The starting design was a 90-residue helical minibinder, modelled against a MurR/RpiR family transcriptional regulator from Shinella.

Target sequence, possibly a single domain of the protein: MEQPRDLAALKSAIASRLIALSDHHHRIARVAFERPEVIAFGTASSVAALFAVSPSTVIRLTKALGFVRFRDFRTLFREHLRRAAAGRRAIL

Starting binder sequence: SREEKERQVALYREAREAVLAGASADDPRVREFIAYLRSVGGEREEADEDLLLVLINVVIRDLGRAPIRDPEGYRFFRRIREFIRRIHAA

In silico complex, binder last:
């Protein structure tokens, strides 16, 4: 599966059932979309601790979503937040 | 806990006051605030300007404080960015 280009593409792929997620993975994904900073400023270990799962569970989620490494998954969230911040500055 | 939140609010307030009054990167209040940012955002603070502002505003929001959106707040933010950049260059 190709790595999603942005957060909207990732959300769409999950919603259209192109990616089947476990209950734990669904909970993590929901929070990630609602609070992207959790992923953007996190590690596999910190995210795992937040959801009371193993770091391996978080790594399996990132691979299931089409990312090679957690840092690649995190980069998508960082780019999303960076663009939102830059857009706000441009309006001001 | 309430005590922890109050301490963290004080860290932010004191660092902001010190920086706006002309404090250097060596000021203990500034150092403590930068250490707090590192504890939230990982071992290294963000070098990217937009991501650093996001990180700081996430921290401020979690403390129940207004985000940086005004000229005075941006002066504080720019000084913190300059201090972090110097630390990384050393």

Every structure and outcome here was predicted by a model, and none was tested experimentally.

The binder laid its helix 3 across a mostly helical, arginine-rich site. Binder V54 and L55 rested on target F41, with V54 also reaching target L81, while binder L51 lay along target R78 and R82. Binder D48 touched target R82, and binder D50 sat against target R82 and A86 and formed a salt bridge with target R89. Farther along, binder V58 met target E37. Binder R61 paired with that glutamate but also came close to the like charge of target R35.

## Round 1

The first mutant carried G41V and A47L; predicted target binding was enhanced. Binder G41, in helix 2, had only grazed target F41. With valine there, the pose shifted, the residue made a backbone hydrogen bond to target R78, and binder L53 reached target A85. Loop position 47 had no lasting contact before or after. Replacing a flexible glycine may have steadied the backbone, though neither replacement was tested alone. This design became the template, the running best on which new replacements were made.

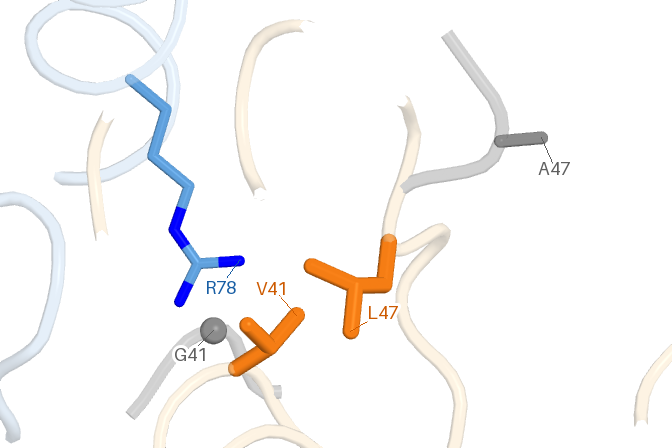
G41V and A47L near target R78, with the old binder laid onto the new pose, old side chains in gray, new ones in orange and target residues in blue. In every panel, a dashed line is a polar contact in that particular model; only those that persist from model to model count as bonds in the text.

## Round 2

A25P with E49D and V58T was worth a look, because it improved predicted binding. Binder D49 lay against target R89, whereas the longer glutamate had made no steady contact. Binder T58 kept valine's contact with target E37, and its hydroxyl may have suited that charged neighbour better. Position 25 stayed off the interface, and binder E46 gained a backbone hydrogen bond to target R82. All three replacements entered the template, their separate shares unknown.

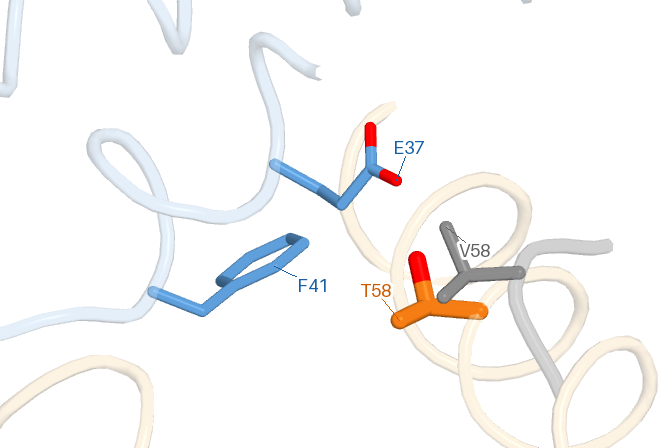
V58T with target E37 and F41.

## Round 3

For predicted binding, the combination of V54L, L55A and A66L was strongly detrimental. The variant could not be placed reliably on the target, leaving no new contacts to read. Binder A66 had been off the interface, so suspicion fell on the reshaped hydrophobic pair over target F41 and L81. The template was kept.

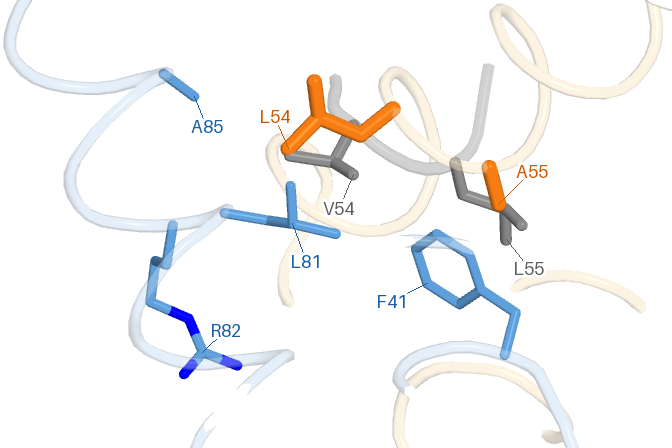
V54L and L55A with target F41, L81, R82 and A85.

## Round 4

Per the model, binding after V54L, L55A and R69Q moved sharply downward relative to the template. Again no dependable pose emerged. Binder R69 had held no steady contact, which pointed to the two helix 3 replacements shared with round 3. None was carried forward.

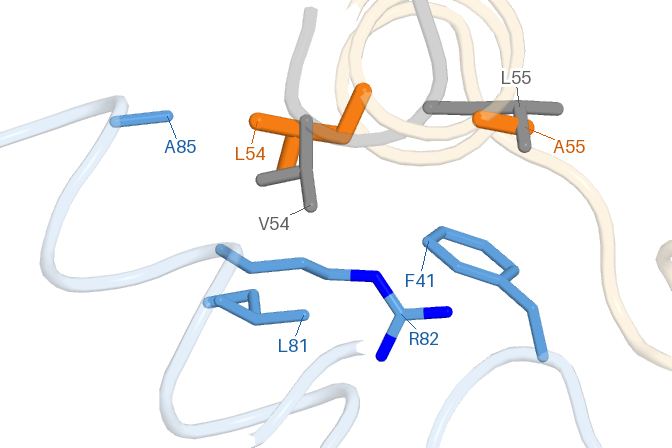
V54L and L55A beside target F41, L81, R82 and A85.

## Round 5

The L55A, I56M, D62H variant was built from the template. It was predicted to be the weaker binder and was dropped. Binder A55 still touched target F41, and positions 56 and 62 remained out of contact. However, binder E45 lost a salt bridge to target R71, and binder E46 lost its hydrogen bond to target R82. Alanine probably covered less of the aromatic ring, but it could evidently be accommodated in a bound pose.

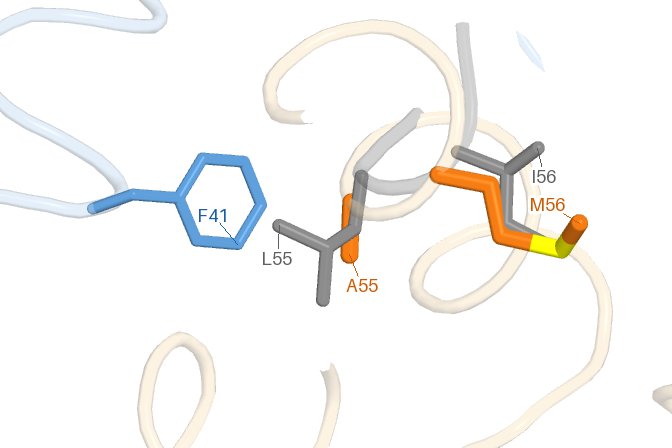
L55A and I56M with target F41.

## Round 6

This mutant combined R38D, V54L and L55A; predicted binding was greatly diminished. Binder R38 had made no regular contact, and the variant found no trustworthy pose. Reversing that charge might have suited an arginine-rich target, but it did not offset the changes facing target F41. The template stood.

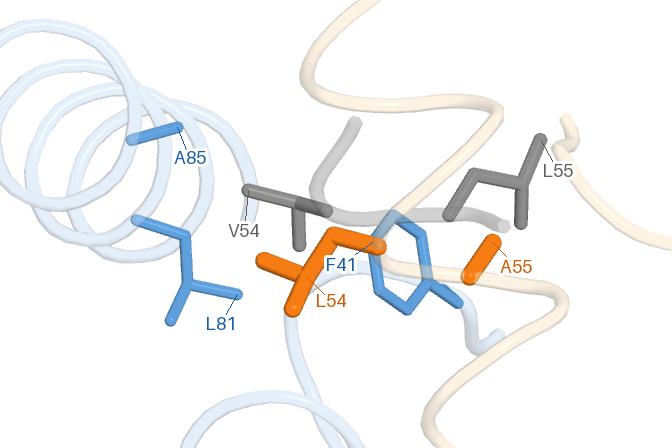
V54L and L55A with target F41, L81 and A85.

## Round 7

K5R with A21S and V54L was worth a look, because it severely impaired predicted binding with binder L55 left intact. The pose became uncertain, and the variant was discarded. The two helix 1 replacements were modest and lay outside the interface, making V54L the likely cause. The space against target F41 and L81 seemed to fit a compact valine better than a longer leucine.

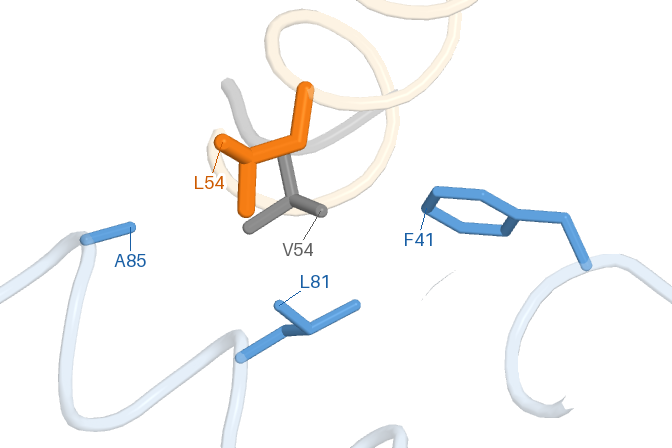
V54L with target F41, L81 and A85.

## Round 8

For modelled binding, the set V40L, L55A and Y74L was detrimental. Binder positions 40 and 55 both stayed on target F41, but leucine at 74, in helix 4, lost the tyrosine's contact with target L92. Binder E46 let go of target R82, binder L53 left target R89, and binder R61 approached the like-charged target R35. Shorter reach at 74 may have contributed, though it was not isolated. The template was unchanged.

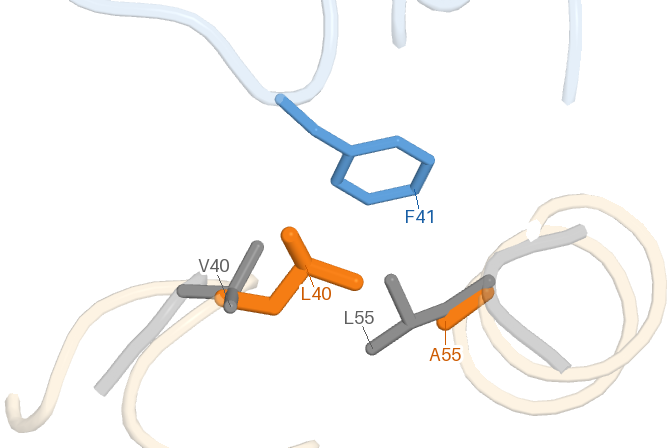
V40L and L55A with target F41.

## Round 9

Per the model, V54F, L55V and R61K moved binding far below that of the template, which was retained. No convincing pose was found. The phenyl ring may have crowded target F41 and L81, consistent with the leucine results at 54. The other replacements could also have mattered, since binder L55 had rested on target F41 and binder R61 had formed a salt bridge with target E37.

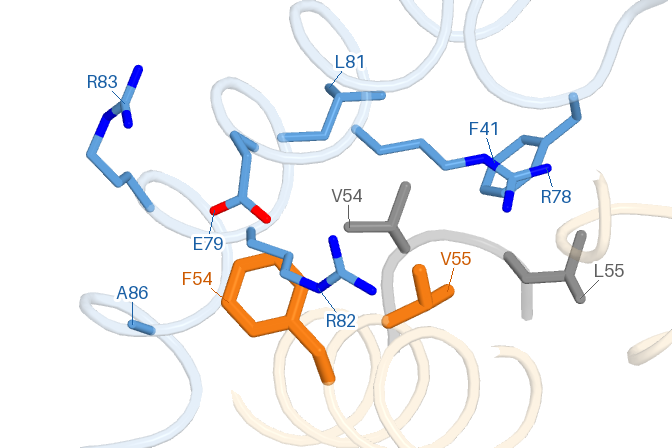
V54F and L55V, with the variant laid onto the earlier design's pose, among target residues including F41, R78, L81 and R82.

## Round 10

The V41I, Y74L variant was built from the template. It was the weaker binder in the prediction and was set aside. Binder I41 kept the backbone hydrogen bond to target R78 and reached target F41, while position 74 again lost target L92.

The pose shifted, bringing binder L47 onto target F41 and pairing binder E43 and D62 with target R74 and R35, respectively. In exchange, binder V40, E45 and E46 parted from target F41, R71 and R82. The new contacts apparently did not repay the lost ones.

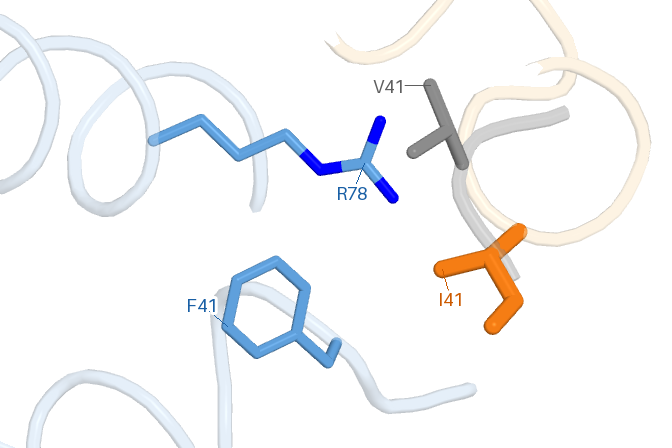
V41I with target F41 and R78.

## Round 11

This mutant carried only V54L and L55A; computed binding was greatly diminished. Changing these neighbours of target F41 was thus enough to leave the binder without a reliable pose, and the extra replacements in rounds 3, 4 and 6 were not needed to explain those results. The template stayed.

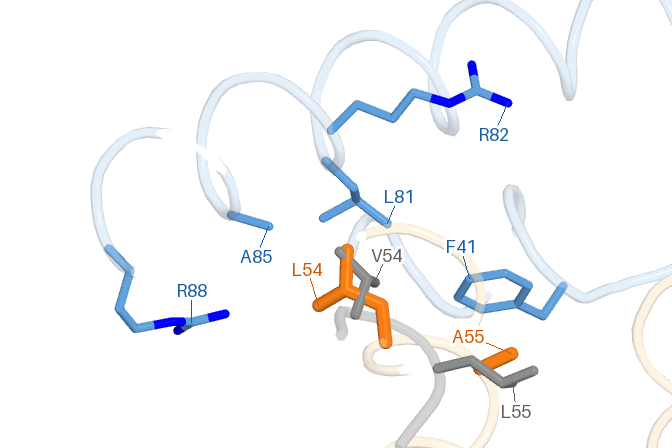
V54L and L55A with target F41, L81, R82, A85 and R88.

## Round 12

Q8R with L55A was worth a look, because it heavily impaired predicted binding although binder A55 still met target F41. Position 8 had no steady contact in either form. Binder E45 lost its salt bridge to target R71, and target R35 gained a salt bridge with binder D62 but also a like-charged neighbour in binder R61. Extra positive charge may have been unwelcome, but the contacts did not explain the size of the drop. The variant was not kept.

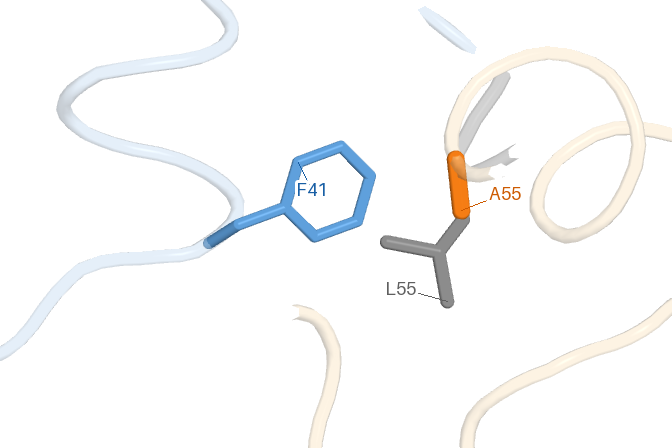
L55A with target F41.

## Round 13

For predicted binding, the combination of L55A, A66E and R69E was beneficial. Where binder R69 had made no lasting contact, E69 formed a salt bridge with target R88. Binder A55 stayed on target F41, and position 66 remained free. The pose shifted so that binder Y74 reached target R89, while binder E46, D48 and D50 gave up their hydrogen bond, salt bridge and packing, respectively, with target R82.

Because earlier variants containing L55A had all fared worse, the more acidic loop was the likelier source of the gain. All three replacements entered the template.

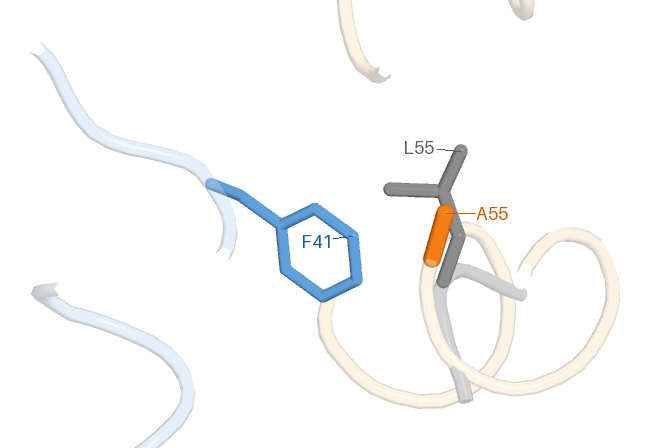
L55A beside target F41.

## Round 14

Per the model, binding after V41I and A55P moved steeply downward from the template, and neither was adopted. Binder I41 kept its hydrogen bond to target R78, and both new side chains touched target F41. Binder L51 came off target R78, while binder E45 and D62 gained salt bridges to target R78 and R35. Proline lacks the backbone NH that a helix relies on, so distortion of helix 3 was a plausible cause, although V41I may have shared in the loss.

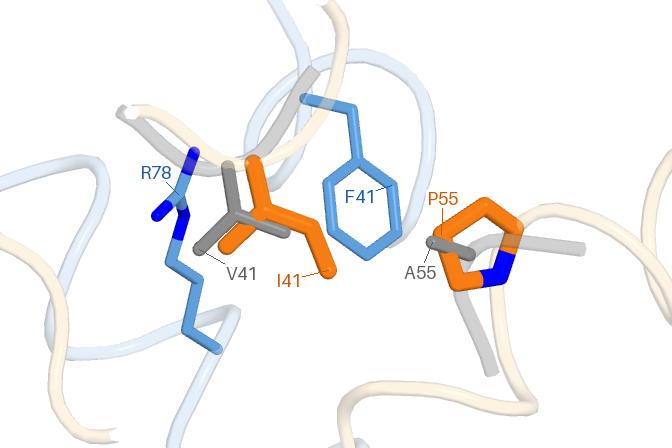
V41I and A55P with target F41 and R78.

## Round 15

The E45Y, A55L, Y74W variant was built from the template. It was predicted to be much the weaker binder and was rejected. Tyrosine at 45 lost the glutamate's salt bridges to target R71 and R74 and found no steady partner. Binder L55 still met target F41, and binder W74 kept target R89 and L92.

In the shifted pose, binder L47 took the place of V40 and L51 on target F41, and binder D48 and L51 made new contacts with target R82. Removing the charge at 45 offered the simplest explanation, though not a proven one.

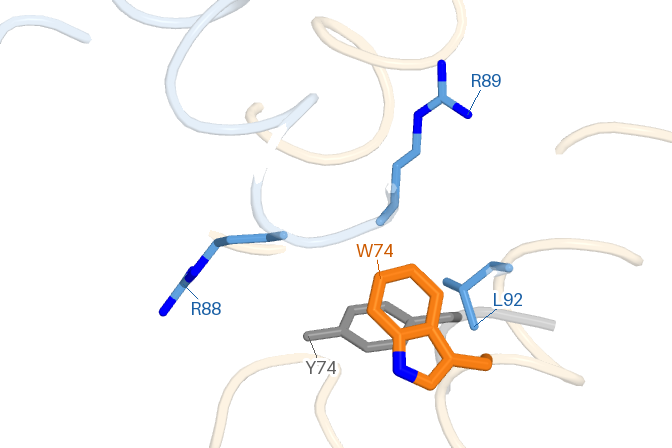
Y74W with target R88, R89 and L92, the old binder laid onto the new pose.

## Round 16

This mutant combined I56M, Y74F and R86E; predicted binding was enhanced, and it became the template. Binder F74 stayed against target R89 but no longer touched target L92, so that contact appeared dispensable. Positions 56 and 86 had no steady partners before or after. The contacts did not account for the gain, though R86E may have improved the overall charge match.

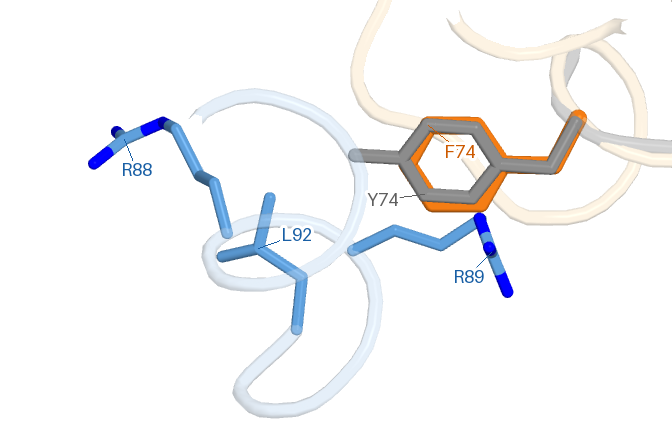
Y74F with target R88, R89 and L92.

## Round 17

V40I with D50V and V54Y was worth a look, because it severely impaired predicted binding and left no credible pose. Binder V40 had rested on target F41, and binder D50 had lain on target A85 and A86 while pairing with target R89. Valine at 50 could not form that salt bridge, and tyrosine at 54 was probably too bulky for the space by target F41 and L81. These effects could not be separated, and the template was kept.

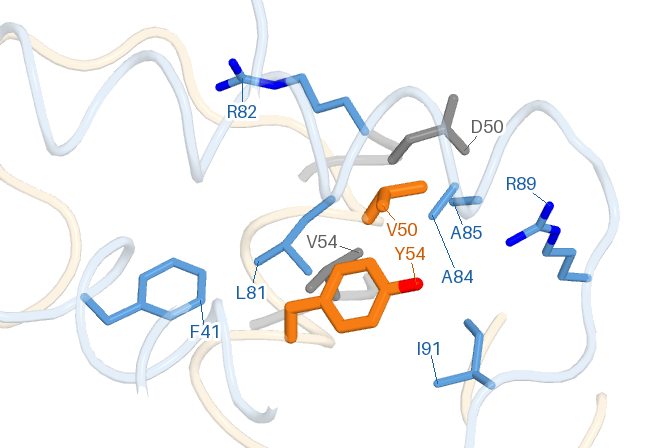
V54Y and D50V among target residues including F41, L81, A85 and R89.

## The final design and what the target favored

The best design was the template from round 16: SREEKERQVALYREAREAVLAGASPDDPRVREFIAYLRSVVGEREELDDDLLLVAMNTVIRDLGREPIEDPEGFRFFRRIREFIREIHAA

It carried A25P, G41V, A47L, E49D, L55A, I56M, V58T, A66E, R69E, Y74F and R86E. It was predicted to bind far better than the starting design, with a confidently modelled interface.

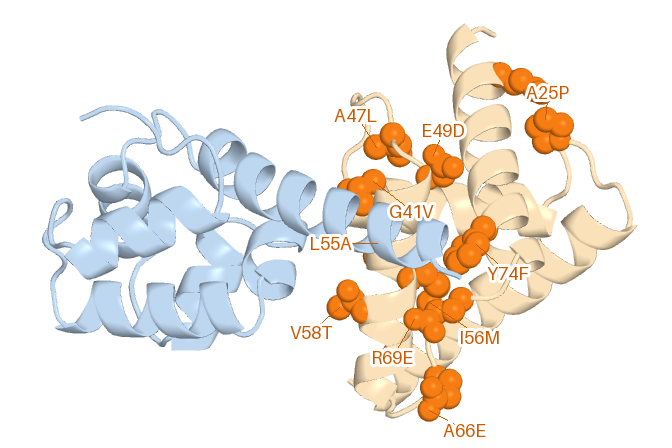
The whole final complex, with the target in pale blue, the binder in pale orange and side chains that differ from the start as orange spheres.

The predictions favored a closely fitted hydrophobic patch around target F41, formed by binder V40, L51, V54 and A55. Position 54, which also met target L81, looked the least forgiving, since every variant with leucine, phenylalanine or tyrosine there lacked a reliable pose. Position 55 accepted leucine or alanine depending on the accompanying replacements, whereas the proline variant fared badly. At binder 41, which made the backbone hydrogen bond to target R78, designs with valine did better than those with isoleucine.

Around that patch, the predictions favored acidic side chains facing the target's arginines: binder D48 by target R82, binder D50 with target R89, and binder E69 with target R88. Binder E45 also seemed worth keeping, although its salt bridges were not seen in the final interface, where binder R44 sat near the like-charged target R71. A small polar threonine at binder 58 suited target E37, and phenylalanine at binder 74 lay against target R89. With the caution that replacements were always made in groups, the predictions argued against extra bulk at 54, proline within helix 3, leucine in place of the ring at 74, and removal of the acids that paired with target arginines.